# Mutating a nanobody against ribosomal protein bS20

The target was small ribosomal subunit protein bS20 from Planctomycetota, possibly a single domain of it.

Target sequence: MAHSISAKKRIRQNETRRMRNQVRTSALKTEVKKYLKLIQQREVDAAGEELKRVYKTLDQVAAKGTIHANTAARRKARLAKRFQALKAAQTA

Starting nanobody (VHH), numbered sequentially along the chain: QVQLQESGGGLVQAGGSLRLSCAASGNIEGTRGMGWYRQAPGKEREFVAAILSSGATIYADSVKGRFTISRDNAKNTVYLQMNSLKPEDTAVYYCASVFQDYWGQGTQVTVSS

Predicted complex (target, then binder):
């Protein structure tokens, strides 16, 4: 049946999209984990560079619909707060 | 626009090694992550490995310790070193961007017992 063939194509496309979104989520978690480790280690310059990468990753993931834009904005703000706290601790 | 071309596939005995290459015709750095996926006959396409712009790597559990992903930015190329190959690694291997929808055409890897 013609609609049966189209339904199978849509199922494969949805499975690929789901797998791709899972990989994107894992990539985001990996970059955030690297950033937080640099914060823990007090590596100010490296943490700043990694924060820039995490920002871009959050924007890309939001643009693809994996997370909502509001979620991306909230996470950016929370991660930046950690970085600002690290920088403030160094000058105090 | 990024076009991806895989190479290095072929027939290999179980326990053997292969190195796949993925050459890109566009700016691979702008993708912010490249990866390898595979699809065996009758099965769903599955994730194998990825390398992110930070240099961080991600592996599927089934290939950890046997496969290594790497990148040469000067050559605009991503590699997959596959060691200790098993018959269940037999599949078409695809290079793809992590965050965009760029896909290569695929290269066949066949592991005989």
């Amino acid at each position: 049946m013609a609609h049966s063939i189209s339904a199978k194509k849509r199922i494969r496309q949805n499975e690929t999209r789901r797998m791709r979104n899972q990989v994107r989520t894992s990539a985001l978690k990996t970059e955030v984990k690297k950033y937080l480790k640099l914060i823990q280690q007090r590596e100010v310059d490296a943490a700043g560079e990694e924060l820039k990468r995490v920002y871009k990753t959050l924007d890309q993931v939001a643009a693809k619909g994996t997370i909502h834009a509001n979620t991306a904005a909230r996470r950016k703000a929370r991660l930046a707060k950690r970085f600002q706290a690290l920088k403030a601790a160094q000058t105090a | 626009q990024v076009q991806l071309q895989e190479s290095g596939g072929g027939l290999v005995q179980a326990g053997g090694s292969l190195r796949l290459s993925c050459a890109a015709s566009g700016n691979i750095e702008g993708t912010r992550g490249m990866g390898w996926y595979r699809q065996a006959p009758g099965k769903e396409r599955e994730f194998v490995a990825a390398i992110l712009s930070s240099g961080a790597t991600i592996y599927a559990d089934s290939v950890k310790g046997r496969f290594t992903i790497s990148r040469d930015n000067a050559k605009n190329t991503v590699y997959l070193q596959m060691n200790s190959l098993k018959p269940e690694d037999t599949a078409v291997y695809y290079c793809a961007s992590v965050f965009q929808d760029y896909w290569g055409q695929g290269t066949q890897v066949t592991v005989s017992s």

All structures and binding outcomes here were predicted by computer, and none was checked by experiment.

## CDR2 and its partners in the other loops

Round 1 introduced S54T/I58A into the nanobody, which became far less likely to bind, by the model. In the parent, CDR2 residue S54 made a backbone hydrogen bond with the target's K34, and I58 rested against the target's A27. The variant could not be placed reliably on the target. Shortening isoleucine to alanine may have removed useful packing, although the branched threonine could also have contributed. The starting design remained the parent.

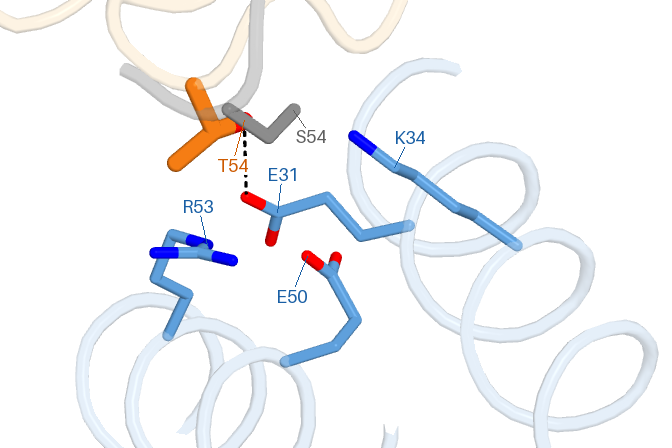
S54T near target residues E31, K34, E50 and R53, with the old side chain gray, the new one orange and the target's residues blue. Only one of the repeated predictions is pictured each time, with dashes for its possible hydrogen bonds; a bond that most other predictions lack is treated as absent in the text.

In round 2, S54Q/S97E left the predicted chance of binding about the same. Q54 traded the bond to the target's K34 for packing against its T30. In CDR3, E97 made no lasting contact, whereas S97 had formed a backbone hydrogen bond with the target's R20. The nanobody shifted, moving its R32 from target residues K56 and Q60 toward E31. Gains and losses apparently balanced, and neither mutation was kept.

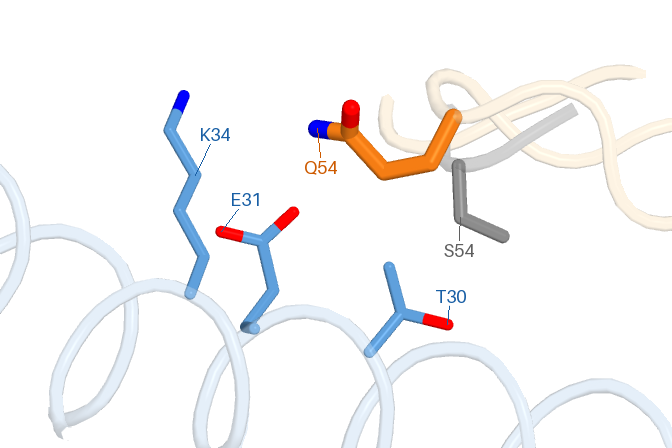
S54Q with target residues T30, E31 and K34, the old binder overlaid on the new pose.

Round 3 tried T31Y/A56K, which was computed to be roughly neutral. The binder's T31, in CDR1, had only grazed the target's Q60, and the tyrosine found no stable partner. In CDR2, A56 had been at the edge of the target's T30, while the longer lysine hydrogen-bonded to the target's S26. The pose also moved, costing the binder's Y37 its contact with the target's M19. The new bond brought no net gain, so the parent stayed.

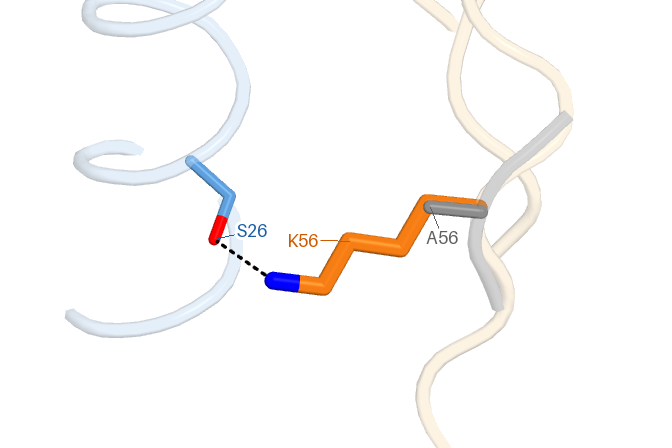
A56K with target residue S26, the old binder superimposed on the new pose.

I58R, alone in round 4, was computed to be unfavorable and was dropped. Isoleucine had lain against the target's A27, and with arginine the model found no dependable binding mode. A long, charged side chain is probably a poor partner for that small apolar residue. Together with round 1, this suggested that position 58 prefers a hydrophobic side chain of some bulk.

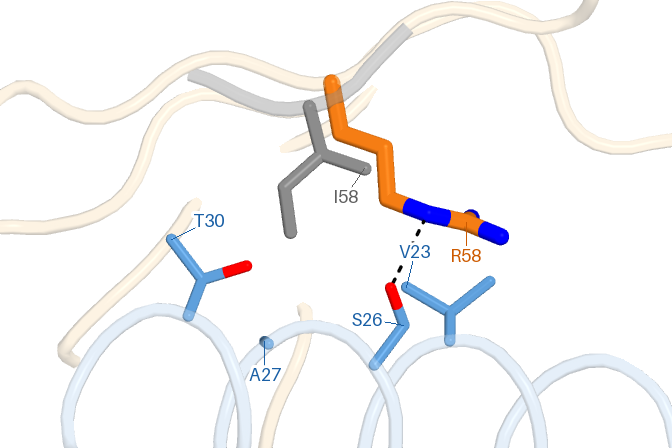
I58R near target residues V23, S26, A27 and T30.

With T31V/Q100W in round 5, the nanobody was about as likely to bind as its parent, by the model. V31 lost the faint contact with the target's Q60. In CDR3, W100 preserved the glutamine's backbone hydrogen bonds to target residues R20 and R24 and added packing against Q60 and K64. Bonds made by a residue's backbone can survive a change of side chain, but the extra aromatic surface gave the pair no advantage. The parent was retained.

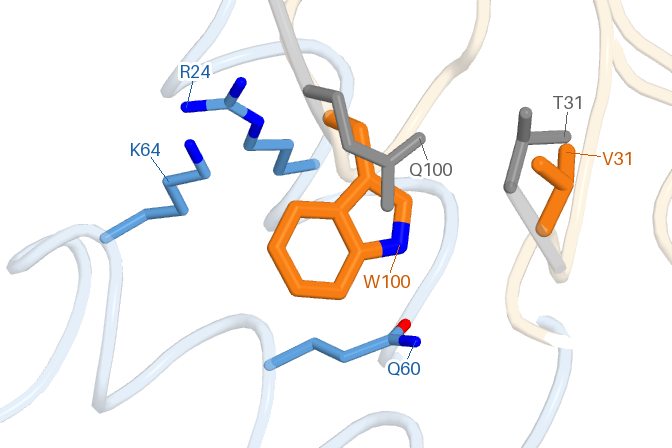
Q100W and T31V, with target residues R24, Q60 and K64.

Round 6 brought G30A/S54N, and the pair was computed to be favorable. Binder position 30 exchanged a marginal contact with the target's Q60 for an equally marginal one with its R53. N54 settled against the target's T30, giving up serine's bond to K34. As the pose shifted, the binder's R32 gained hydrogen bonds to target residues T57 and Q60, and its L52 reached the target's S26.

Q54 had also touched T30 in round 2 without a net gain, so the wider rearrangement may have mattered more than that contact. Neither mutation could be credited separately, and both entered the new parent.

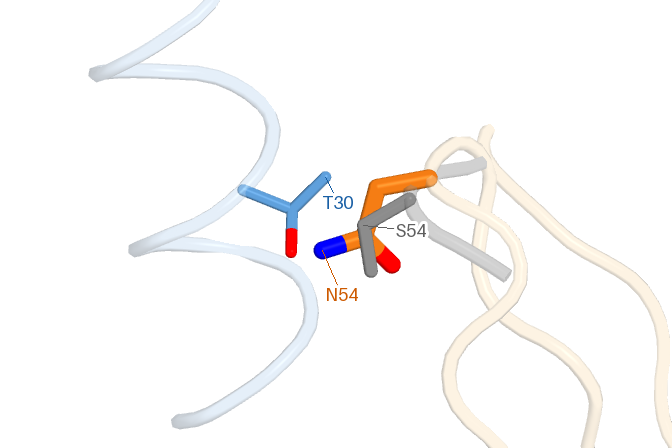
S54N with target residue T30, the old binder laid over the new pose.

## CDR1 and the target's charged surface

E29D/R32H, in round 7, made binding less likely, by the model. The binder's E29 had just reached the target's R53, and the shorter aspartate held no steady contact. R32 had hydrogen-bonded to target residues T57 and Q60, whereas H32 engaged only the target's E31. The swap removed a positive charge from beside the target's K56, but arginine's reach and hydrogen bonding may have been worth more than that relief. The round 6 parent stood.

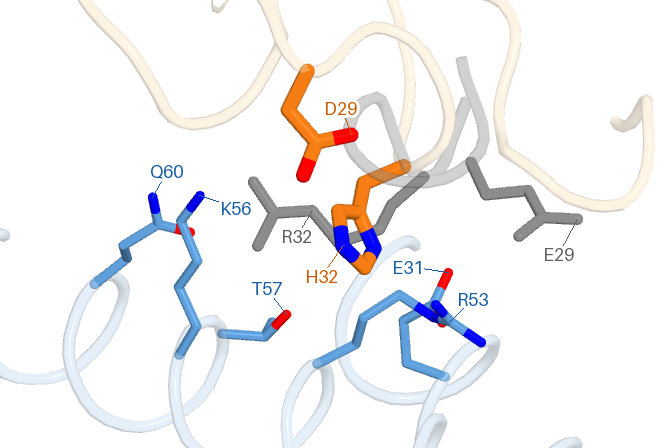
R32H and E29D, with target residues E31, R53, K56, T57 and Q60.

## The helix face around target S26 and A27

Round 8 combined L52F/V98M and was computed to be strongly unfavorable. In the parent, CDR2 residue L52 lay against the target's S26 and A27, and CDR3 residue V98 against its V23. The variant had no trustworthy pose and was discarded. Both replacements were hydrophobic but larger, so crowding against the helix was a plausible cause, at either position or both.

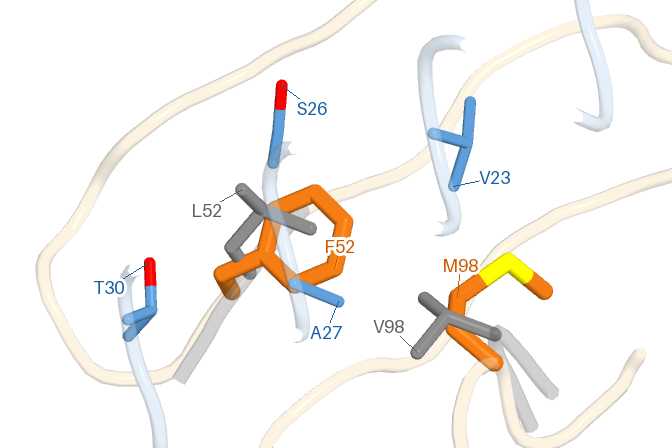
L52F and V98M with target residues V23, S26, A27 and T30, the variant overlaid on the parent's pose.

The L52V/S53K variant of round 9 was much less likely to bind, by the model. The parent's L52 covered target residues S26 and A27, and its S53 hydrogen-bonded to the target's E31, but no reliable arrangement emerged for the variant. Valine may have been too short to reach the helix. Lysine could in principle pair with E31, yet it is far longer than serine, and the target's positive K34 lay nearby. Neither mutation was adopted.

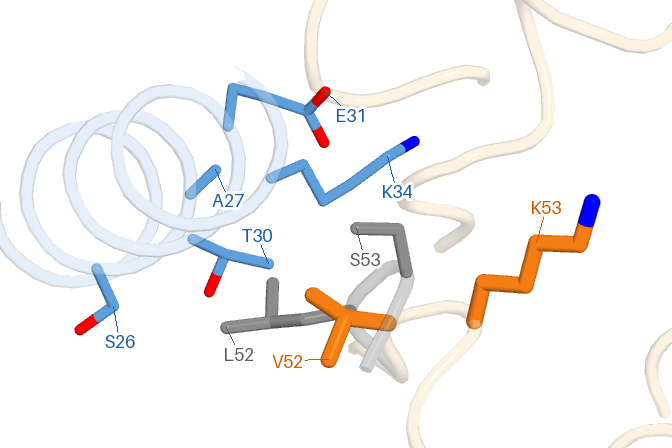
L52V and S53K with target residues S26, A27, T30, E31 and K34, the variant placed on the parent's pose.

For L52F/N54A in round 10, the computed effect was highly unfavorable. It altered both the leucine on the target's S26 and A27 and the asparagine on its T30, leaving the docking uncertain. Phenylalanine had now appeared in two poor variants, which cast suspicion on its rigid ring, although the accompanying mutations prevented a firm conclusion. The parent was unchanged.

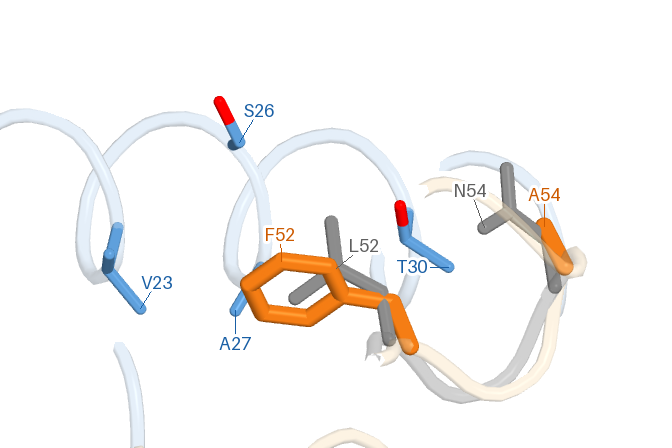
L52F and N54A with target residues V23, S26, A27 and T30, the variant superimposed on the parent's pose.

Round 11 tested L52E alone, and the modelled likelihood of binding fell sharply. Leucine's packing on the target's S26 and A27 gave way to an unresolved pose. Burying a carboxylate there would probably cost hydration without supplying a countercharge. With larger, smaller and charged replacements all appearing in poor variants, the site seemed to need both leucine's shape and its apolar character. L52 stayed.

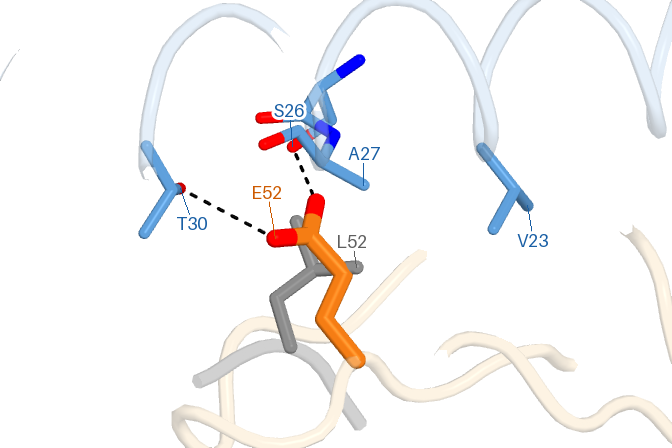
L52E near target residues V23, S26, A27 and T30.

## The edge of CDR2

Y59T, in round 12, made the nanobody more likely to bind, by the model, and was carried forward. Tyrosine and threonine alike only brushed the target's M19. The one new contact lay elsewhere, between the binder's R32 and the target's R53. The gain belonged to this mutation, but the contacts did not explain it, and an indirect effect on how the loops sat was only a possibility.

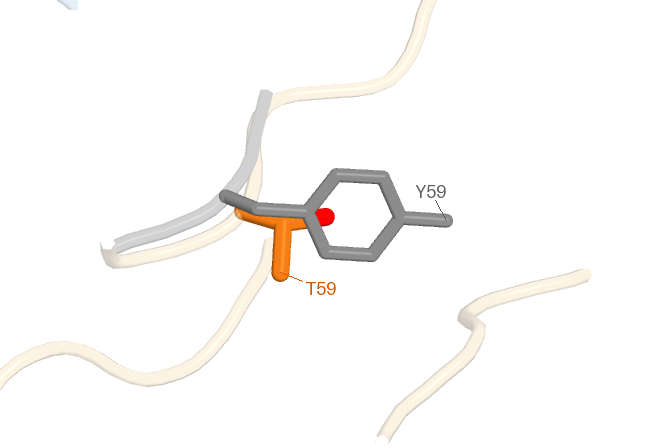
Y59T, with no target residue close enough to be drawn.

## CDR3 and the neighboring loops

In round 13, S53D/F99L was computed to be very unfavorable. The binder's S53 had hydrogen-bonded to the target's E31, and aspartate put a negative charge beside that same acid. In CDR3, F99 had spanned target residues R24, A27, T57, Q60 and V61, while leucine kept only R24 and A27. Repulsion and reduced packing could each have contributed, and a new salt bridge from the binder's R32 to E31 did not compensate. The round 12 parent remained.

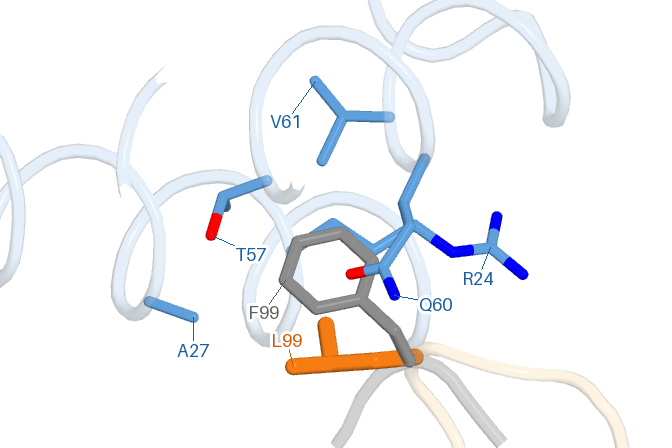
F99L with target residues R24, A27, T57, Q60 and V61.

R32Q/D101Q followed in round 14 and was far less likely to bind, by the model. The parent's R32 touched target residues E31, R53 and K56 and hydrogen-bonded to T57 and Q60. Its D101, in CDR3, formed a salt bridge with the target's K56 and a hydrogen bond with Q60. The variant lacked a credible pose and was set aside. Glutamine can hydrogen-bond, but it presumably could not replace arginine's reach, aspartate's charge, or both.

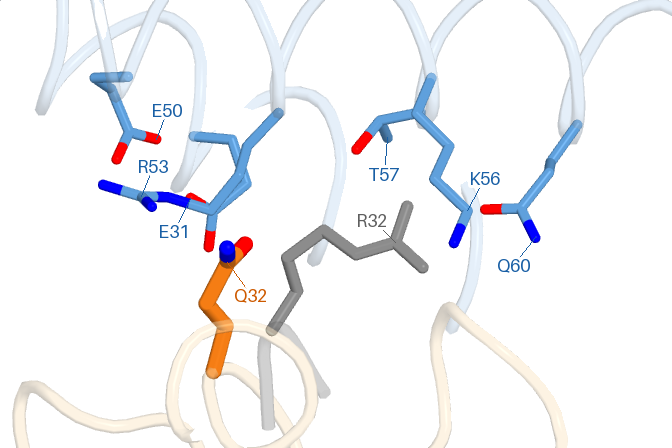
R32Q with target residues E31, E50, R53, K56, T57 and Q60, the variant laid over the parent's pose.

Round 15 paired G33H/Q100E, which was computed to be favorable. Neither original residue held a steady contact in the parent. In CDR1, H33 now packed against target residues A27, T30 and E31 and hydrogen-bonded to E31. In CDR3, E100 formed salt bridges with the target's R20 and R24. The binder's R32 also left the target's K56 and paired with E31. Filling space beside the helix and matching the arginines' charge both offered plausible benefits, though their shares were unknown. Both mutations joined the parent.

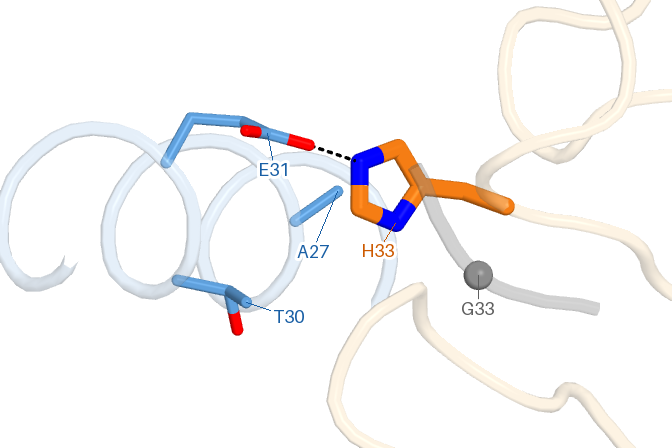
G33H with target residues A27, T30 and E31.

Round 16 introduced E29L/E100W, and binding became less likely, by the model. The parent's E29 had by then formed a salt bridge with the target's R53, and its E100 bridged to R20 and R24. Neither hydrophobic replacement kept a stable contact, and the binder's R32 lost its salt bridge to E31. Tryptophan had been tolerated in place of a neutral glutamine in round 5, so the loss of charge pairing was the likelier explanation. The mutations were not kept.

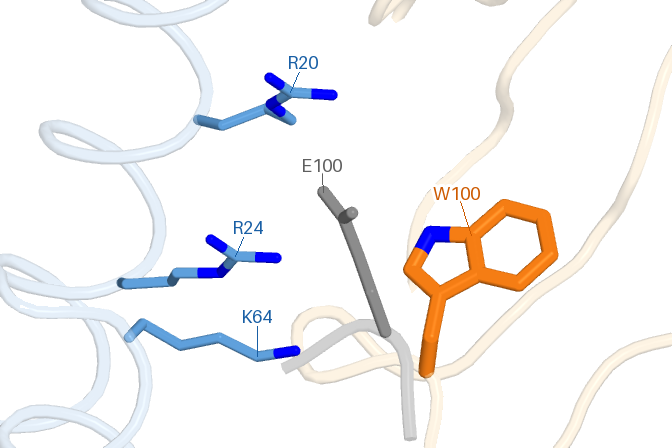
E100W with target residues R20, R24 and K64.

## What bS20 wants from a binder

The best design was that of round 15, carrying G30A/G33H/S54N/Y59T/Q100E. By the model, it was far more likely to bind than the starting nanobody, and its interface was predicted with confidence.

Final sequence: QVQLQESGGGLVQAGGSLRLSCAASGNIEATRHMGWYRQAPGKEREFVAAILSNGATITADSVKGRFTISRDNAKNTVYLQMNSLKPEDTAVYYCASVFEDYWGQGTQVTVSS

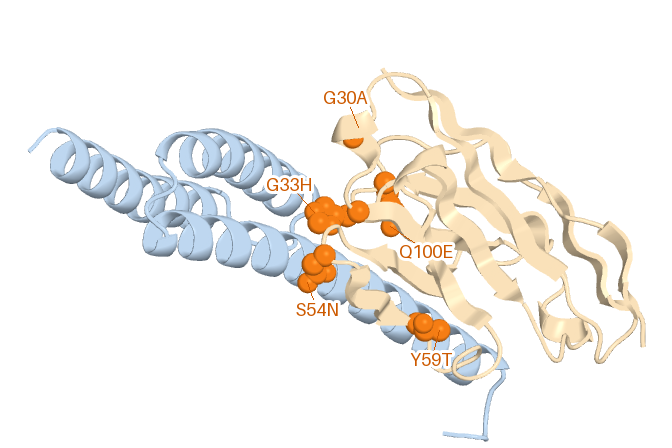
The whole final complex, with the target pale blue, the binder pale orange and the side chains that differ from the start as orange spheres.

The predictions favored well-fitted hydrophobic side chains against the target's helices. Binder L52 covered the target's S26 and A27, binder I58 ended up on V23, and the ring of binder F99 spread across R24, T57, Q60 and V61. The binder's F47, A50 and V98 also gathered around V23, although the first two were never varied.

Around that center, the predictions favored matched polar groups: acids at binder positions 29 and 100 for the target's R53 and its R20 and R24, and the binder's R32, H33 and S53 for its E31. Binder D101 hydrogen-bonded to the target's Q60, and binder N54 rested on T30. Threonine was preferred to tyrosine at position 59, for no evident reason.

The clearest things to avoid, by the model, were glutamate at binder position 52 and arginine at 58. Paired mutations also argued, less directly, against resizing L52, shrinking I58 or F99, replacing R32, placing an acid at position 53, or trading the salt-bridging glutamates for hydrophobic residues.